Engineer: The target is a YcgN family cysteine cluster protein from a Deltaproteobacteria bacterium.

Target sequence: MNHKTITKTTGKPFWEKKKLHEMSEEEWESLCDGCSKCCLHKVESEDTGDVHYTSLACKLLDLGTCQCTDYAQRHQKVPDCVKLTPKRIGEFKFLPETCAYRIISEKKSLPAWHPLQSGSPKTVHDEGISVMRFAKHPDQDDVIEHHLIDL

Starting minibinder: QPRTYEFVARDLEDAREILRALFRSGEVDLDRFLGANTWLRLRHDRDADGNPVIVARLAPWNEDQ

The predicted pose of the binder on its target:
């Protein structure tokens, strides 16, 4: 991948100029901050619609890197893995408030710690946004039941 | 193929015990049914006699099921 040598635009990055459906695949994928909250199991109150993210992560998530160990084949191994597309914009409200896809869909600015703003993939972890410091894989005895108290 | 598990509990502590039993018995296999984005959905309801209960549904996140 070559460095960009093009003339600077008028100071607006693509996520402030383009609607989500206008983004290239590369632009779309670059919005992901690597926080991995979407890889956590969730508890929902059907009474209120509130969604609570647990500390329990998908089996494919590498806890040391916060990256999917098999991103290209993830839907074959985990068929119900979330697939975000621009045409499913109405479903973005279940994403965490820090998720760039939700932020952009709500016409908000990306936070300073986002890799596209900071220039570093590490800031999402250093700022305590990602699941890196708390996520764990489920075990046989104590998966989701530990999170029922939060409801 | 994924399954939806639904049960009725008297309160949250009862729901915890039912879930523990499901996982220990192997009726719910974490690697098979609790992939990424598994959702435990809860609602308050009443049984046929009017007693308060919790209806719990354990399903993969994908609502298309």

Analyst: All structures and binding effects here are computed rather than measured.

Engineer: What happens to affinity when the binder gets L to V at position 19, L to V at position 40 and W to I at position 61?

Analyst: Predicted affinity falls, and the mutant has no reliable placement. In the starting design, our reference, binder L19 rests on target L148, L40 on target V43, I144 and L148, and W61 on target V82 and F94. Each replacement is smaller and may leave hydrophobic surface uncovered.

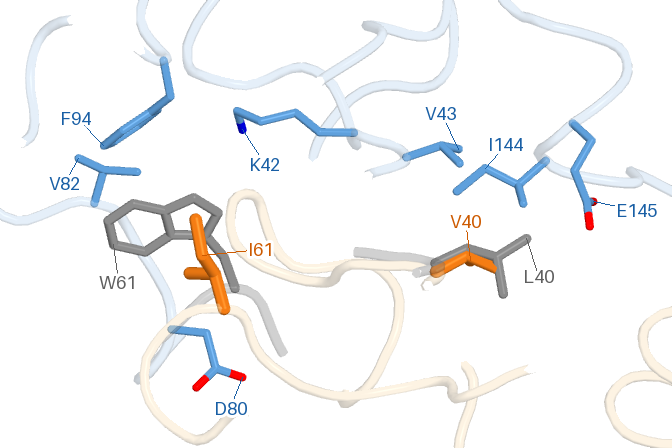
L to V at position 40 and W to I at position 61 near target V43, I144, V82 and F94, with old side chains gray, new ones orange and target residues blue. Here and below, any dashes link polar atoms that lie close in one sampled model; only those that persist from model to model count as bonds in the text.

Engineer: I'm worried that L to I at position 34 and L to K at position 40 might wreck binding. Should I be?

Analyst: Yes, binding is predicted to worsen sharply, with no dependable pose. Binder L34 lies against target H41, while L40 pairs its backbone with target K42 and E44. Lysine could keep that pairing, but would probably put a charge into the hydrophobic patch beside it.

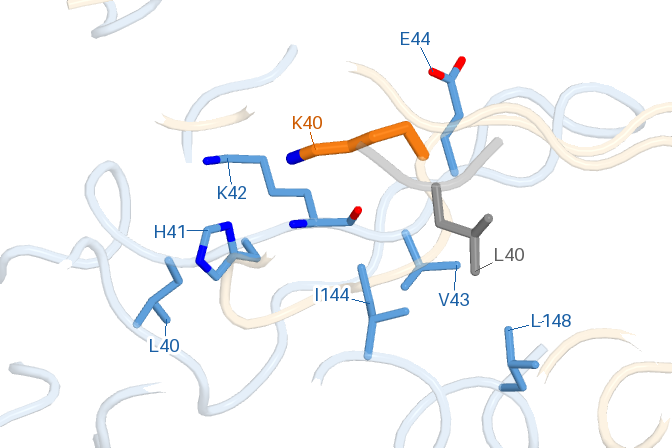
L to K at position 40, overlaid on the reference pose, near target V43, I144 and L148.

Engineer: Is it deleterious to combine R to H at position 16, L to F at position 30 and A to F at position 36?

Analyst: No, it is predicted to be advantageous, and this becomes the reference. Binder F30 spans target P138, D139 and Q140, where leucine met P138 and V143. Binder residue 16 moves from target E145 and L148 to V143, and residue 36 from target C58 to V78. The broader rings may help, but the pose also shifts and binder R20 loses its salt bridge to target E145, so credit is unclear.

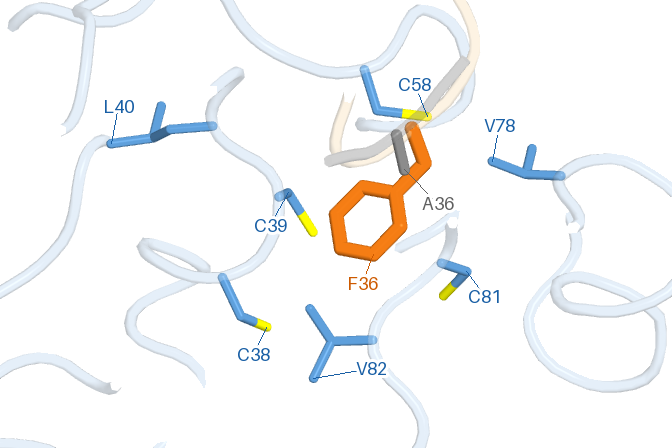
A to F at position 36 near target C58, V78 and C81.

Engineer: Assess whether F to I at position 23, R to L at position 57 and A to Q at position 59 together gain or lose affinity.

Analyst: They are predicted to lose affinity. Binder R57 forms a salt bridge with target E46, which uncharged leucine only grazes, a plausible cost. Binder F23 and A59 just brush target Q140 and D80, respectively, and neither replacement keeps a lasting contact.

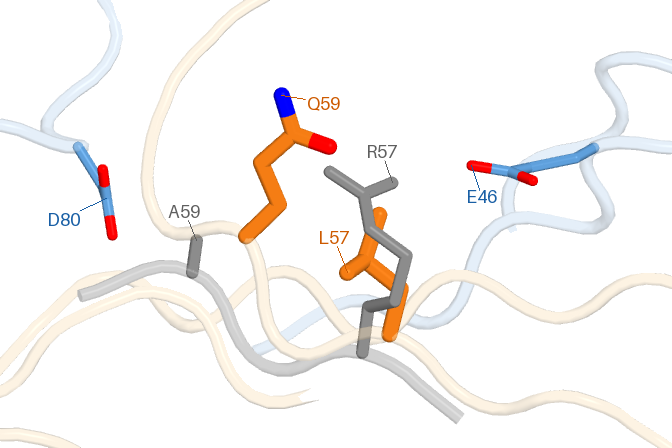
R to L at position 57 and A to Q at position 59 near target E46 and D80.

Engineer: Consider F to V at position 36, R to L at position 41 and E to N at position 63. Do they raise, lower or preserve binding?

Analyst: They lower predicted binding greatly, leaving the pose uncertain. Binder F36 sits against target V78, R41 forms a salt bridge with target E44, and E63 skims target P79. Removing the positive charge facing that acidic strand is a likely culprit, though it isn't isolated.

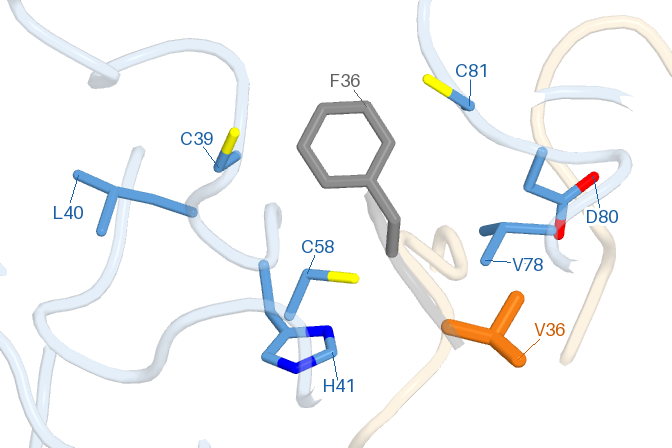
F to V at position 36, overlaid on the reference pose, near target C58 and V78.

Engineer: What happens with R to K at position 20, F to K at position 36 and N to K at position 62?

Analyst: Computed affinity falls. Binder R20 now has a salt bridge with target D141, which the shorter lysine scarcely reaches, so charge alone seems insufficient. Binder residue 36 trades target V78 for C39 and C81, and residue 62 leaves target P79. Binder L40 also loses its backbone pairing with target K42.

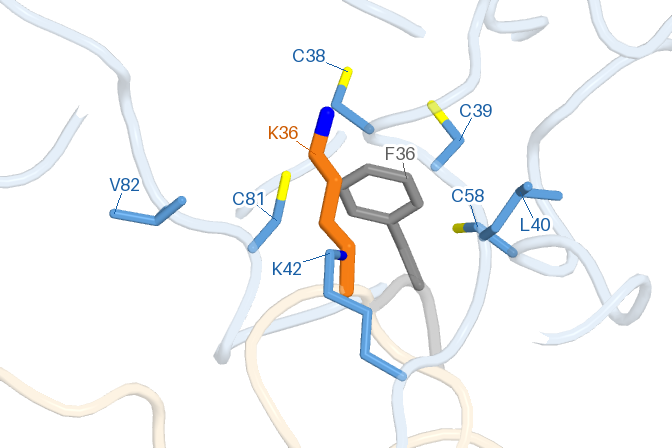
F to K at position 36 near target C39, C58 and C81.

Engineer: Should I worry about F to V at position 30 with N to D at position 62?

Analyst: Yes, binding is predicted to worsen. Binder F30 covers target P138 through Q140, and valine appears too short to stay in touch. Binder residue 62 swaps target P79 for a salt bridge with target R88, which apparently doesn't compensate.

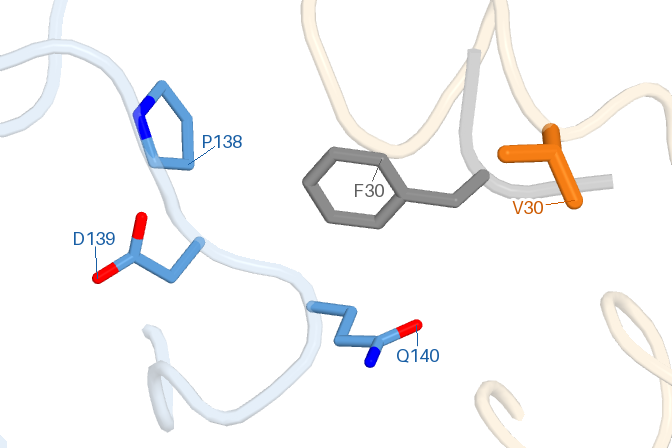
F to V at position 30 near target P138, D139 and Q140.

Engineer: Is L to T at position 19 with F to Y at position 23 deleterious?

Analyst: Yes, it is predicted to be. Binder L19 lightly touches target I144, and the smaller, more polar threonine loses that contact. Binder Y23 grazes target Q140 just as phenylalanine does. Such small differences don't clearly explain the drop.

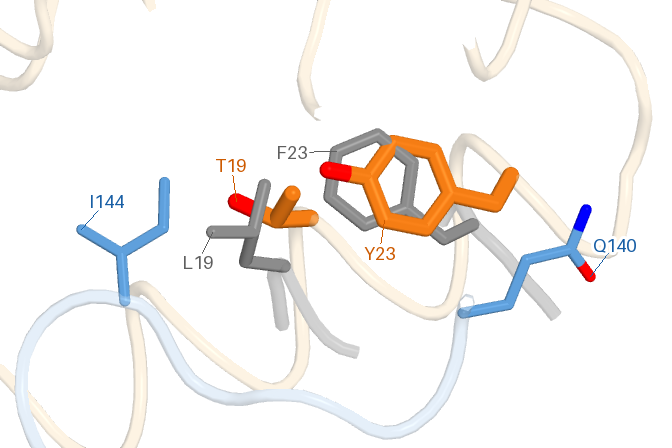
L to T at position 19 and F to Y at position 23 near target I144 and Q140.

Engineer: Assess F to K at position 36 together with T to R at position 38.

Analyst: It is likely to lose much of its predicted affinity, and no convincing pose emerges. Binder F36 contacts target V78, while T38 hydrogen-bonds through its backbone to target H41 and K42. Putting positive side chains so near that lysine may disturb the strand pairing.

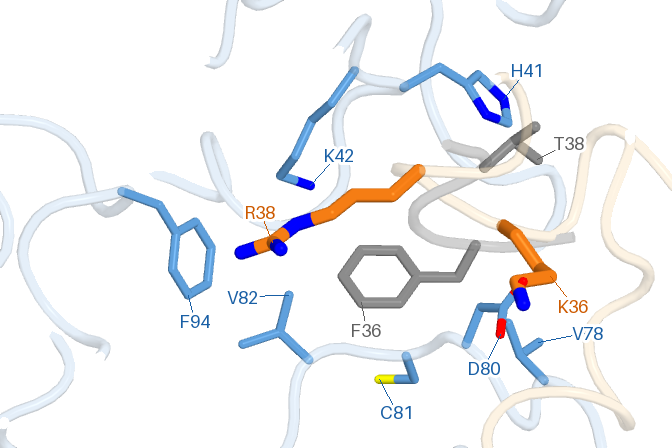
F to K at position 36 and T to R at position 38, overlaid on the reference pose, near target H41, K42 and V78.

Engineer: Consider R to I at position 20 and R to Y at position 41. Which way does binding go?

Analyst: It drops steeply in the prediction, with no trustworthy placement. Binder R20 and R41 form salt bridges with target D141 and E44, respectively, and neither replacement can. Tyrosine, like leucine earlier, leaves position 41 without the charge that this acidic edge seems to favor.

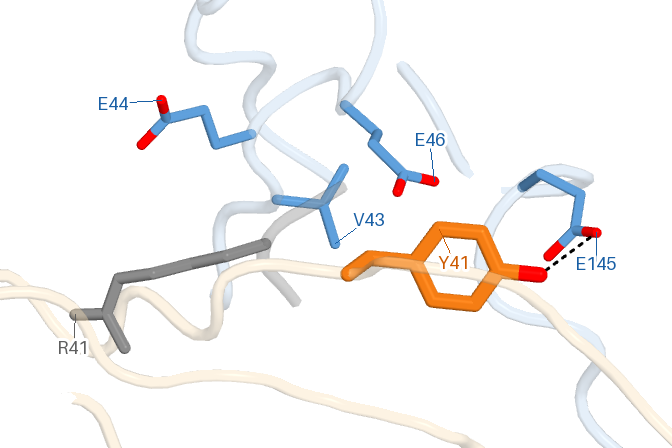
R to Y at position 41 near target E44 and E46.

Engineer: What happens to affinity with H to R at position 16 and W to F at position 61?

Analyst: Predicted affinity rises, making this the reference. Binder H16 touches target V143, whereas the restored arginine lies along target L148 and hydrogen-bonds to its backbone. Binder L12 also gains target L148, I149 and D150. Binder F61 retains only target K77 from tryptophan's contacts with K77, V78 and P79, so the gain plausibly comes from better seating of the first helix.

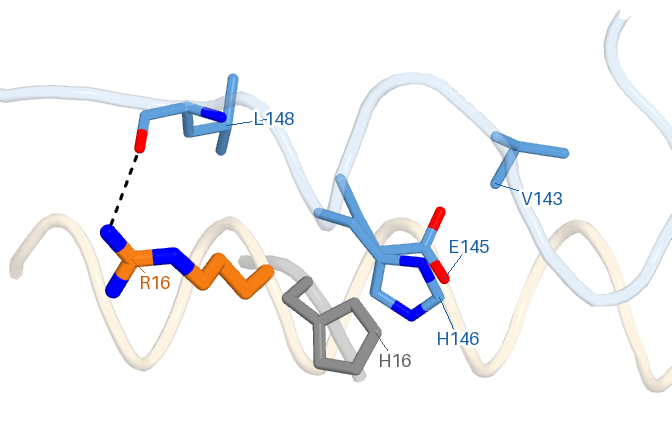
H to R at position 16 near target V143 and L148.

Engineer: I'm worried about L to M at position 12, R to K at position 20 and F to E at position 23. Should I be?

Analyst: Yes, predicted binding is far worse. Binder M12 loses leucine's hold on target L148 through D150. Binder F23 rests on target V143 and E145, but glutamate only skims D142, perhaps repelled by this acidic stretch. Binder K20 picks up target V143, yet R16 leaves target L148, suggesting that the helix slips.

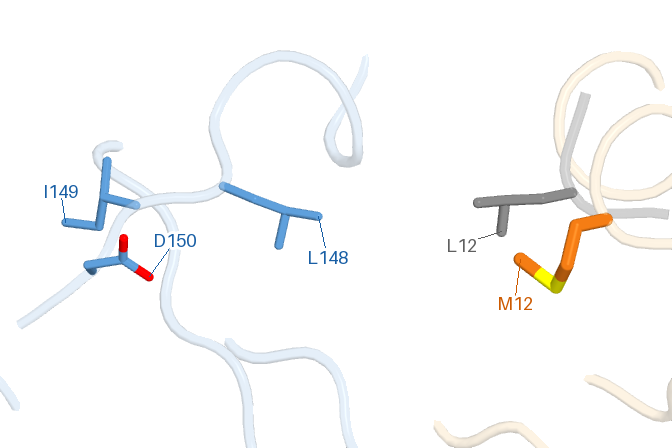
L to M at position 12 near target L148, I149 and D150.

Engineer: Is it deleterious to make L to K at position 12, F to A at position 23 and N to A at position 37?

Analyst: Yes, severely so in the prediction, and the pose is unresolved. Binder L12 and F23 supply the first helix's hydrophobic contacts with target L148 and V143. Binder N37 hydrogen-bonds to target K42 and the backbone of C38, which alanine's side chain cannot do. Any of these losses could matter.

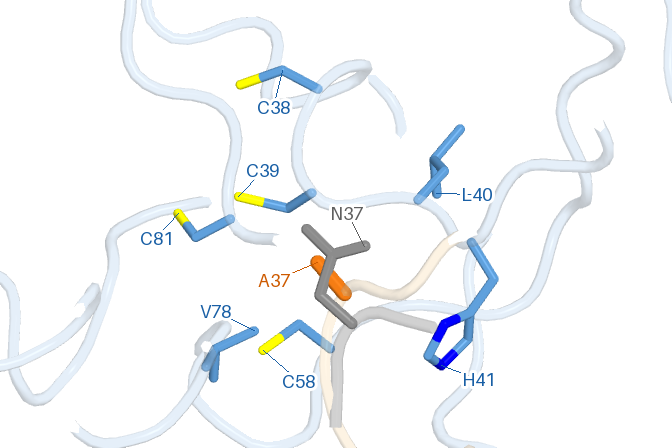
N to A at position 37 near target C38, C39 and C58.

Engineer: Assess whether R to L at position 43 with F to M at position 61 gains or loses affinity.

Analyst: A large loss is predicted, without a credible pose. Binder R43 only brushes target E46 and D47, and F61 leans on target K77. Losing a positive charge near those acids may hurt, but these modest contacts don't explain the size of the effect.

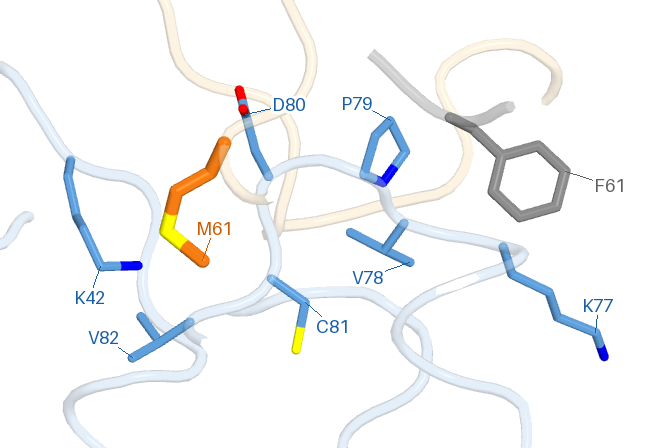
F to M at position 61, overlaid on the reference pose, near target K77, V78 and P79.

Engineer: Consider L to F at position 34 and F to A at position 36. Do they raise, lower or preserve binding?

Analyst: They raise predicted binding greatly, and this becomes the reference. Binder L34 hardly reaches target H41 and P138, whereas phenylalanine nestles against H41, V143 and H147. Binder A36 gives up target C58, K59 and L60 but keeps V78 and the backbone bond to H41. Binder A15 gains target L148, and R16 and L19 gain target I144. The ring probably fills a hollow and helps the helix settle, though the changes aren't separated.

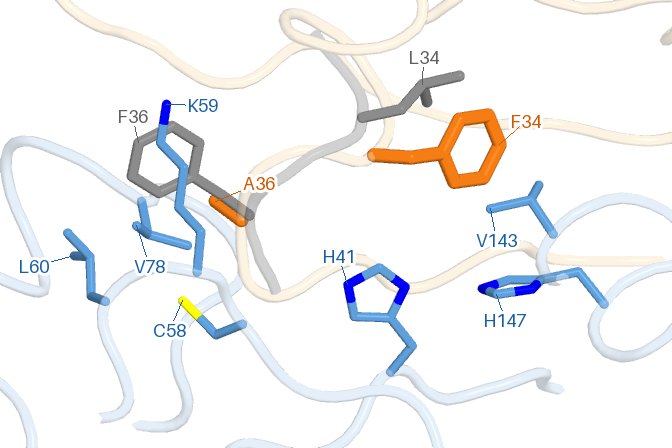
L to F at position 34 and F to A at position 36 near target H41, V78, V143 and H147.

Engineer: What happens with H to R at position 44 and F to W at position 61?

Analyst: Computed affinity falls sharply. Binder R44 keeps the backbone bond to target D47 but loses histidine's side-chain hydrogen bond. Binder residue 61 moves from target K59 to V82 and F94. Meanwhile, binder L12 and A15 leave target L148, and R16 leaves target I144, so the new contacts may come at the helix's expense.

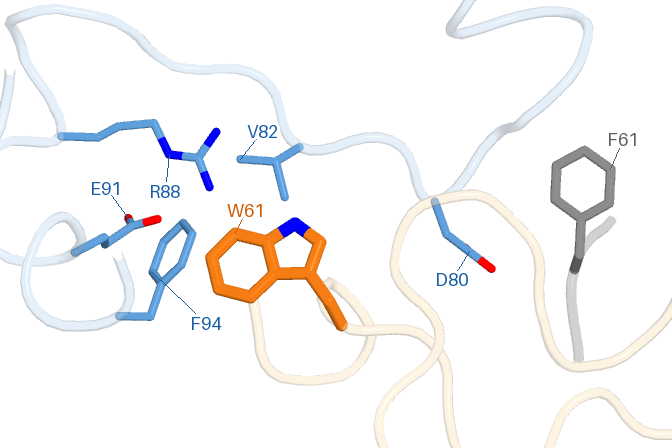
F to W at position 61, with the reference binder overlaid on the mutant's pose, near target V82 and F94.

Engineer: Might L to Q at position 12 and L to Q at position 40 wreck binding?

Analyst: Yes, binding is predicted to worsen greatly, with no reliable pose. Binder L12 covers target L148 through D150, and L40 meets target H147 and L148. Polar glutamine probably suits this largely hydrophobic surface poorly.

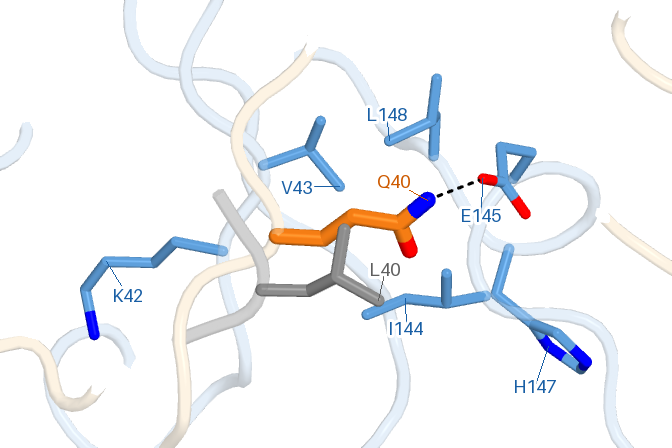
L to Q at position 40 near target V43, H147 and L148.

Engineer: Which design comes out best, and what does this target want?

Analyst: The best carries L to F at positions 30 and 34 and W to F at position 61. It is predicted to bind far better than the start, with a confidently modelled interface.

Final sequence: QPRTYEFVARDLEDAREILRALFRSGEVDFDRFFGANTWLRLRHDRDADGNPVIVARLAPFNEDQ

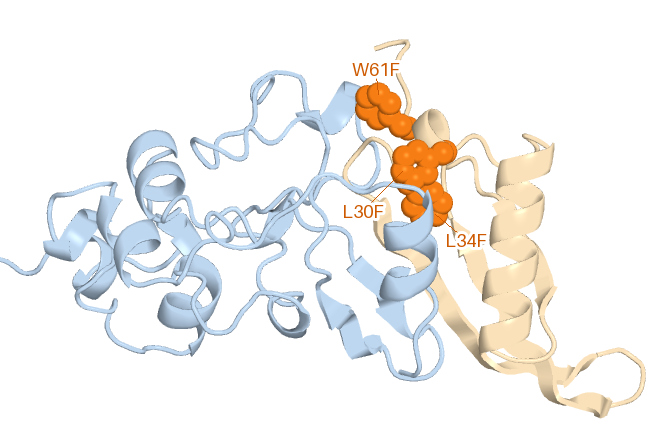
The final complex, with the target pale blue, the binder pale orange and side chains that differ from the start as orange spheres.

Analyst: The predictions favor a binder strand that pairs through T38, L40 and L42 with target K42, E44 and E46. Along it, arginines at 41, 43 and 57 complement target E44 and E46, H44 hydrogen-bonds to target D47, and W39 lies against target V51 and F94.

They also favor hydrophobic cover of the target's V143 to I149 stretch, using binder leucines at 12, 19 and 40 and phenylalanine at 23, with R16 bonding to the backbone of target L148. Binder F30 covers target P138 through Q140, and F34 fits between target H41, V143 and H147. In the binder's loops, A36 suffices, N37 hydrogen-bonds to target C38, and F61 rests on target K59.

Most changes come in groups, so individual roles remain inferences. Still, the predictions argue against shrinking those hydrophobic side chains or making them polar, removing the strand's arginines, and placing positive charges at binder positions 36, 38 or 40.